The target is a Cas4 family exonuclease from Klausavirus.

Target sequence: MTTYPQPLRDLATLVVTAQHAWTTETELQASIAETLKAAGLDPTREVVLSGGLGRVDLMVGKVGVEVKIKGSWQQLTRQVMRYTHAPEIGALLVITTKAAHAQNVPVQANGKPILTVFLNGAF

Starting minibinder sequence: MKKEIKEAIKKYAEAVAKQIYGEGEGSIEKANKALSKADPDGFIQNVLMLYYPLPDMSFEELLEILKKRLSKEEAEEFVKEFKYHLEKAIKKYQ

Predicted structure:
């Protein structure tokens, strides 16, 4: 049974229970950022990771937040595993509109938890 | 509670029980189909899909999440139905 740190669970709950309006991935990222700000958090957008490991959509403390509306779960898995090598990342939250991502992406890598949640919220 | 929502709760509870206590992944496709007409804004599906990867979420936590958009009475009925089906489904693996 996988146990997730409370900060990671709290972010997931905030995002899943809020209303979001979007047509593009960038719009969804912005909507999520506004949700987190409204909750009193301080998300930083488009954070470049050390060591050339990529750019994560949002960061709240050491939680990286990645938003995905397309692509395979295998491609997403490679991306999130790469991110877990970054010292800035202590945990990952993946927000996806594809159930296959939520069902198949690993729950941890390199000792860091990965929580992948589904967002089915056309408005 | 609508019939389609009750069916989805049952199917999700069975899938959770299978994943945690049985063999392999449970099927959530039937539950999503049952919800398609009864849950047009997707809230119920989002909450059930949030619970699915969070096997350590308590029923109290689930109740509080549901109350963000459901009445107290609706949320309590949901949790009661989910708890009933989860407990029933777990017995199949003991």
């Amino acid at each position: 049974m996988t146990t997730y740190p409370q900060p990671l669970r709290d972010l997931a709950t905030l995002v899943v229970t809020a209303q979001h309006a979007w047509t593009t991935e960038t719009e969804l990222q912005a909507s999520i950022a506004e949700t987190l700000k409204a909750a009193g958090l301080d998300p930083t957008r488009e954070v470049v990771l050390s060591g050339g490991l990529g750019r994560v959509d949002l960061m709240v403390g050491k939680v990286g937040v990645e938003v995905k509306i397309k692509g395979s779960w295998q491609q997403l898995t490679r991306q999130v595993m790469r991110y877990t090598h970054a010292p800035e990342i202590g945990a990952l939250l993946v927000i996806t509109t594809k159930a296959a991502h939520a069902q198949n992406v690993p729950v941890q890598a390199n000792g860091k938890p990965i929580l992948t949640v589904f967002l089915n919220g056309a408005f | 509670m609508k019939k389609e929502i009750k069916e989805a709760i049952k199917k999700y509870a069975e899938a959770v029980a299978k994943q945690i206590y049985g063999e392999g992944e449970g099927s959530i496709e039937k539950a999503n189909k049952a919800l398609s007409k009864a849950d047009p804004d997707g809230f119920i599906q989002n909450v059930l899909m949030l619970y699915y990867p969070l096997p350590d979420m308590s029923f109290e936590e689930l109740l509080e999440i549901l109350k963000k958009r459901l009445s107290k009475e609706e949320a309590e009925e949901f949790v009661k139905e989910f708890k009933y089906h989860l407990e029933k489904a777990i017995k199949k693996y003991q």

All structures here were modeled, and all binding outcomes are predictions rather than measurements.

## Round 1: D56I

Applied to the starting design, the first incumbent (the best design so far), D56I was predicted to disfavor binding. The binder's loop residue D56 had only grazed target M1, T2, T3, Y4 and R9. With isoleucine there, the binder could not be placed reliably. An acidic side chain may suit the neighborhood of the positively charged target R9 better than a hydrophobic one. The mutation was dropped.

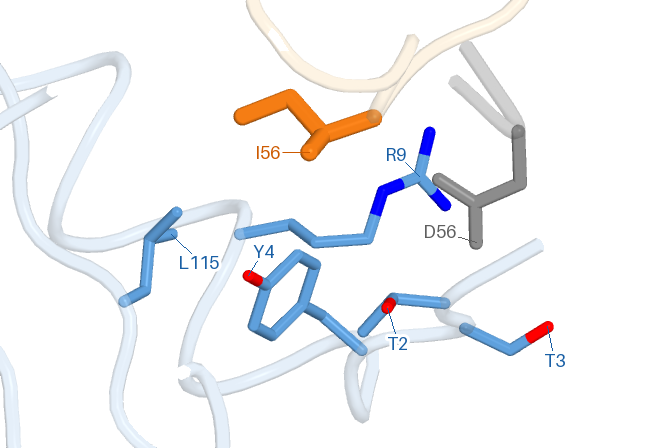
D56I overlaid on the earlier design's pose near target T3, Y4 and R9, with the old side chain gray, the new one orange and target residues blue. Only one of the repeated predictions is pictured each time, with dashes for its possible hydrogen bonds; only those that persist from model to model count as bonds in the text.

## Round 2: N46R, D56E and K83E

The variant carrying N46R, D56E and K83E was predicted to associate about as readily as the incumbent, which stayed. In binder helix 3, N46 had rested against target L119 and N120 and hydrogen-bonded to the N120 backbone. The longer arginine also reached the backbone of target V16 and A18. Binder E56 formed a salt bridge with target R9, while position 83, in helix 5, made no lasting contact. Losses elsewhere, including the bond from binder R69 to target T17, may have offset the gains.

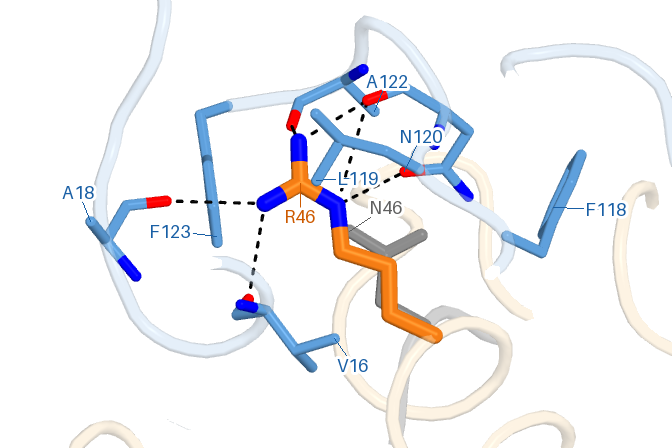
N46R beside target V16, A18, L119, N120 and F123.

## Round 3: L54W

L54W was a predicted setback and was discarded. The binder's loop residue L54 had nestled against target Y4, R9 and L115, whereas the tryptophan variant had no dependable placement. The large indole ring probably needed more room than this site offered.

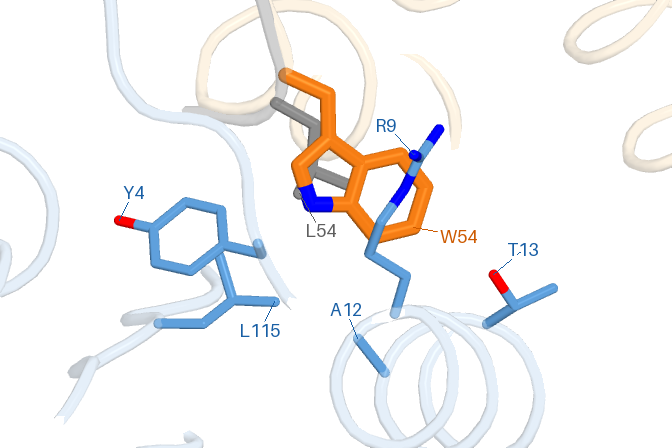
L54W among target Y4, R9, A12, T13 and L115.

## Round 4: P53Q

With P53Q, predicted binding improved over the incumbent, and the mutation was carried forward. Proline in this binder loop had leaned on target L115. Glutamine instead lay against target A102 and hydrogen-bonded to the backbone of A102 and T116. Proline's side chain cannot make such bonds, which may explain the gain in this design. Elsewhere, binder N46 gained a bond to the target V16 backbone, and binder Q45 lost its packing against target N120.

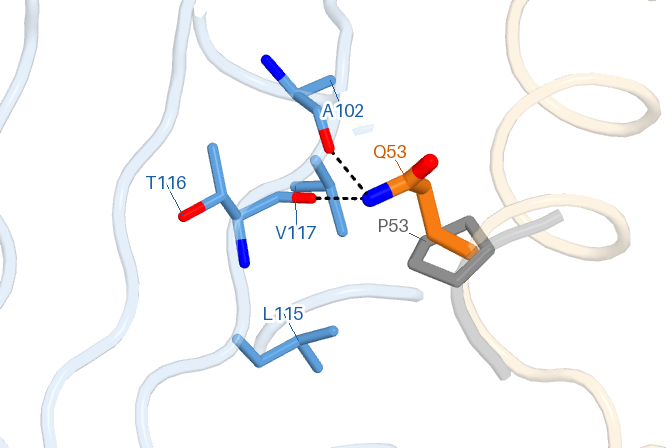
P53Q near target A102, L115, T116 and V117.

## Round 5: L54Q

Applied to the new incumbent, L54Q disfavored binding in the prediction and was not kept. Leucine's fit against target Y4, R9 and L115 gave way to an uncertain complex. Glutamine is close to leucine in size but polar, which suggests that the site called for hydrophobic character as well as the proper volume.

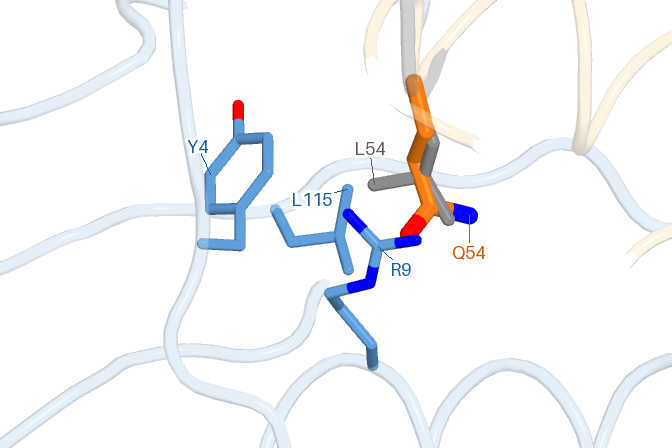
L54Q beside target Y4, R9 and L115.

## Round 6: Q45F

The Q45F variant was expected to associate less readily than the incumbent and was set aside. Q45, in binder helix 3, had packed against target F118 and hydrogen-bonded to target N120. Phenylalanine touched both but could not supply that bond, and binder N46 also lost its bond to target V16. Aromatic packing apparently did not repay the lost polar contacts.

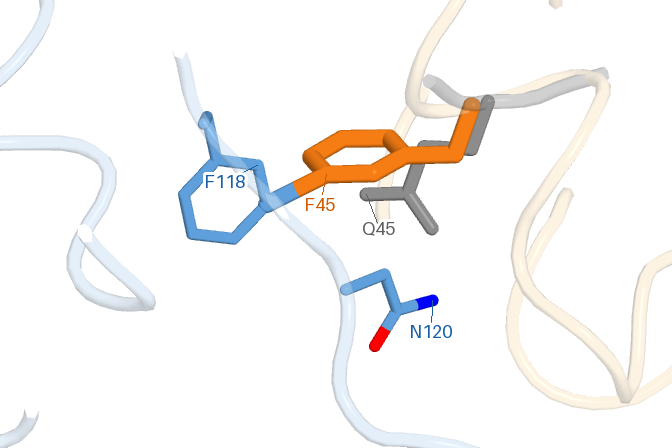
Q45F next to target F118 and N120.

## Round 7: G42I

G42I amounted to a setback for predicted binding, so glycine stayed. This binder loop position had brushed target N120 and F123, and isoleucine only skimmed target N120, G121 and A122. Meanwhile, binder Q45 came away from target F118, and binder Q53 lost its bond to target A102. Glycine permits backbone angles that a branched residue resists, so the mutation may have strained the loop.

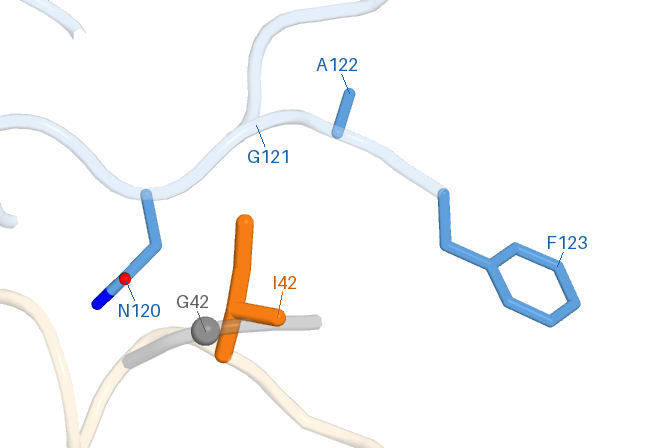
G42I alongside target N120, G121, A122 and F123.

## Round 8: F43Q, L50I and P55L

With F43Q, L50I and P55L together, predicted binding deteriorated sharply versus the incumbent, and none was kept. In binder helix 3, F43 had covered target T17, and L50 had covered target T13 and V16. The binder's loop residue P55 had touched target M1. The mutations removed an aromatic ring, moved a side-chain branch and freed a constrained backbone. No convincing complex emerged, and the loss could not be assigned to any one change.

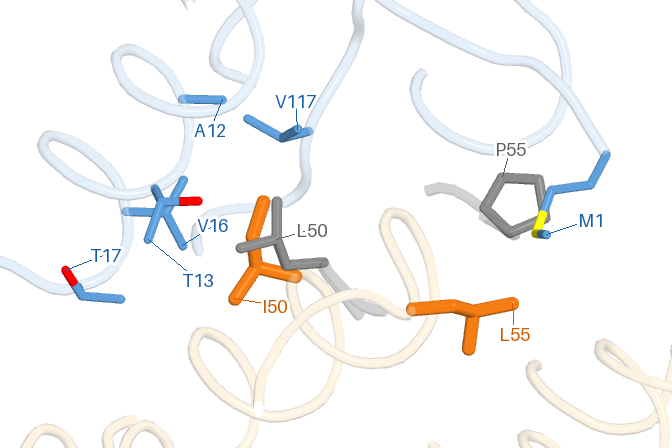
L50I and P55L with target M1, A12, T13, V16 and T17.

## Round 9: L54Y

Applied to the incumbent, L54Y was predicted to disfavor binding strongly and was rejected. Leucine had fitted against target Y4, R9 and L115, but the tyrosine variant found no clear binding position. Together with the tryptophan and glutamine results, this suggested a preference for a moderately sized aliphatic side chain. The contacts did not explain why tyrosine cost so much.

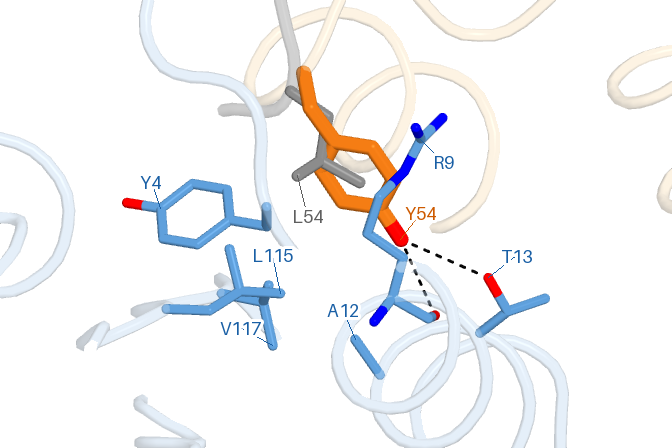
L54Y amid target Y4, R9, A12, L115 and V117.

## Round 10: I20V, E61I and R69G

The variant combining I20V, E61I and R69G was computed to associate less readily than the incumbent and was dropped. Binder I20, in helix 1, had touched target M1. In binder helix 4, E61 had formed a salt bridge with target R9, and R69 had bonded to the target T17 backbone. Each mutation shortened or removed the group responsible, so any could have contributed. The variant's placement was too uncertain to say more.

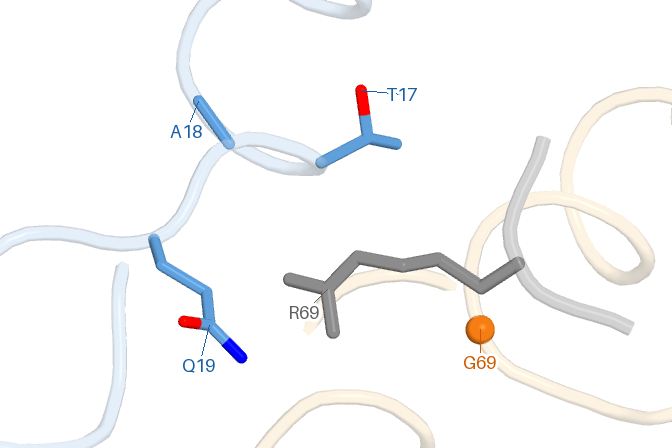
R69G near target T17, A18 and Q19.

## Round 11: D56A

D56A was a large predicted setback, and aspartate stayed. In the incumbent's model, binder D56 now formed a salt bridge with target R9. Alanine cannot make that pairing, and its complex was poorly defined. Both uncharged replacements had fared worse, while glutamate was tolerated alongside other mutations in round 2, so the negative charge probably mattered.

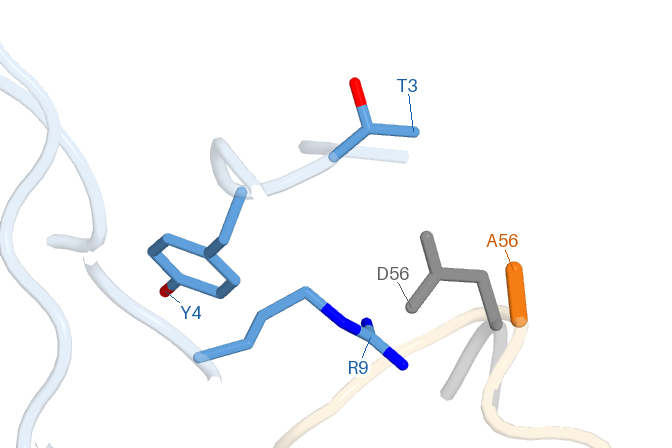
D56A beside target T3, Y4 and R9.

## Round 12: Y12F, Q19K and N46R

With Y12F, Q19K and N46R, modeled binding improved over the incumbent, and all three were carried forward. Binder positions 12 and 19, in helix 1, had no persistent target contact before or after. Arginine preserved asparagine's bonds to the backbone of target V16 and N120, adding others to the A18 backbone and the N120 side chain. Binder I20 and L50 lost packing contacts, however.

The wider hydrogen-bond network was a plausible source of the gain, but N46R was not tested alone, and with different companions in round 2 it had brought no net benefit.

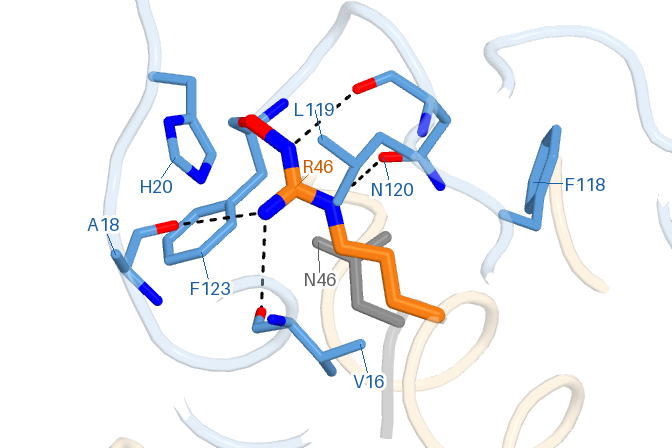
N46R among target V16, A18, H20, L119 and N120.

## Round 13: Q53P

Applied to this new incumbent, Q53P was predicted to favor binding strongly and was kept. The binder loop gave up glutamine's bond to the target A102 backbone and recovered proline's contact with target L115. Binder N32, in helix 2, settled against target A99 and F118, and binder R46 gained packing against target V16.

This reversed round 4, with Y12F, Q19K and N46R now present. Proline's rigidity may have suited the way the altered binder sat, although the local contacts alone did not explain the reversal. A residue's value can depend on the rest of the sequence.

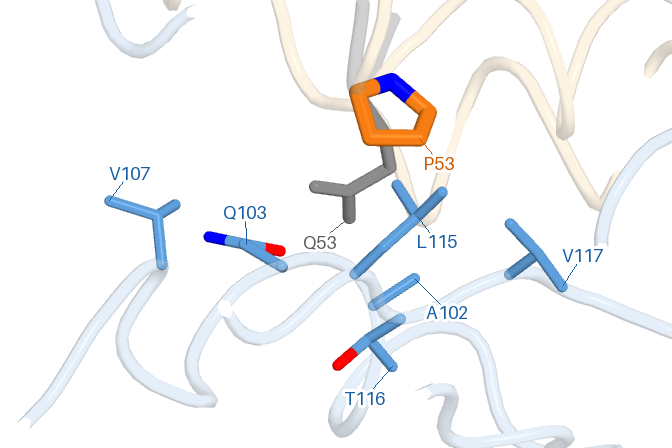
Q53P near target A102, Q103, L115 and T116.

## Round 14: L50E

The L50E variant was predicted to associate far less readily than the incumbent and was discarded. In the incumbent, L50 of binder helix 3 lay across target A12, T13 and V16. The glutamate variant could not be positioned with confidence. Burying a charge against this largely nonpolar patch would likely strip away its water without providing a partner.

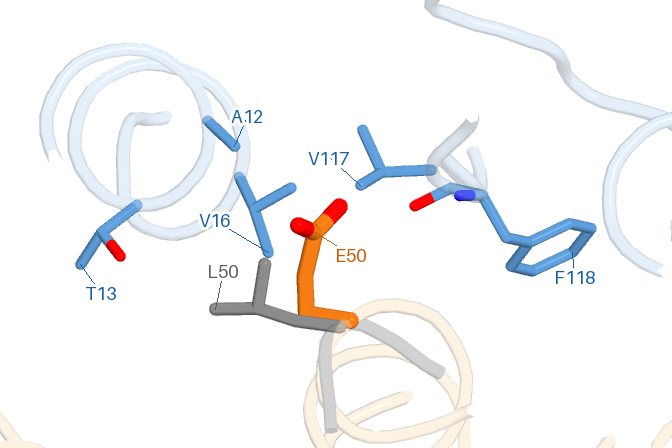
L50E overlaid on the earlier design's pose, beside target A12, T13 and V16.

## Round 15: R46H

R46H was a major setback in the prediction, so arginine stayed. In the incumbent, binder R46 bonded to the backbone of target V16, A18, N120 and A122, and to the N120 side chain. Histidine kept the packing and the backbone bonds to target V16 and N120, but lost the rest. Backbone bonds from binder D41 to target F123 and from binder G42 to target N120 also disappeared. This single mutation suggested that arginine's reach and hydrogen-bond donors were important here.

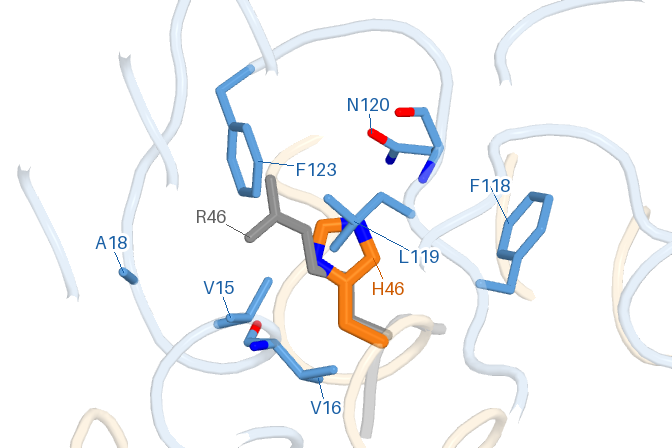
R46H with target V16, A18, L119, N120 and F123.

## Round 16: F12M, N32E and R46G

With F12M, N32E and R46G, computed binding deteriorated greatly versus the incumbent, which was retained. Binder position 12 still made no regular contact, and binder E32 kept asparagine's packing against target F118 but not A99. Glycine erased the network of binder R46 and scarcely met target V16 and F118. Binder D41, F43 and R69 all lost hold of target F123, and new contacts elsewhere evidently did not compensate. Round 15 made R46G the likeliest cause, though this variant did not isolate it.

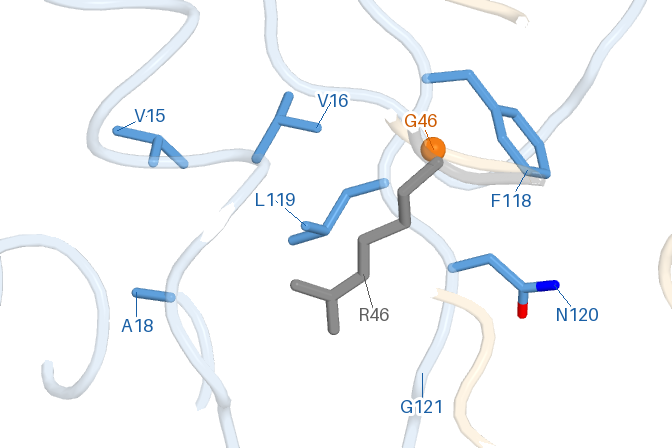
R46G near target V16, A18, F118, L119 and N120.

## The overall best design

The best design came from round 13 and was predicted to bind far better than the start, with a confidently modeled interface. It carried Y12F, Q19K and N46R, position 53 having returned to proline.

Final sequence: MKKEIKEAIKKFAEAVAKKIYGEGEGSIEKANKALSKADPDGFIQRVLMLYYPLPDMSFEELLEILKKRLSKEEAEEFVKEFKYHLEKAIKKYQ

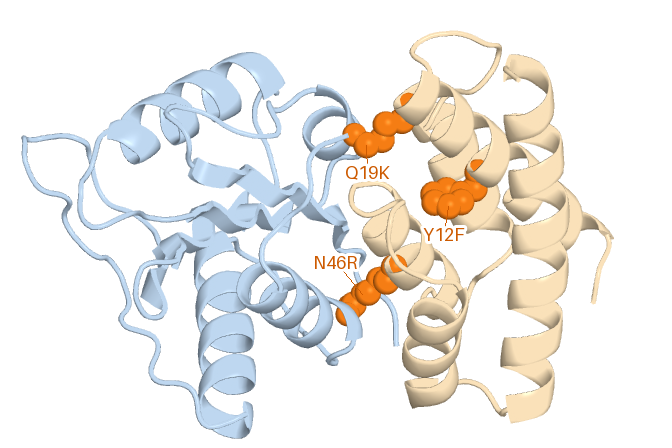
The whole final complex, with the target pale blue, the binder pale orange and the side chains that differ from the start as orange spheres.

## What this target wants from a binder

The predictions favored an interface centered on binder helix 3 and the loop after it. Arginine at binder position 46 linked the target backbone at V16 and A18 to the target's C-terminal tail. Beside it, glutamine at 45 offered a hydrogen bond to target N120, and glycine at 42 did better than a bulky, branched residue.

The favored hydrophobic contacts came from leucine at binder position 50, against target A12, T13 and V16, and leucine at 54, against target Y4, R9 and L115. Target R9 also paired with acidic residues at binder positions 56 and 61, with the clearer evidence for 56. Proline was preferred at binder position 53 in the final sequence, although glutamine had been preferred in the starting one.

Within the binder, the predictions argued against aromatic or polar replacements at 54, a negative charge at 50, an uncharged residue at 56, phenylalanine at 45, and exchanging the arginine at 46 for a shorter side chain.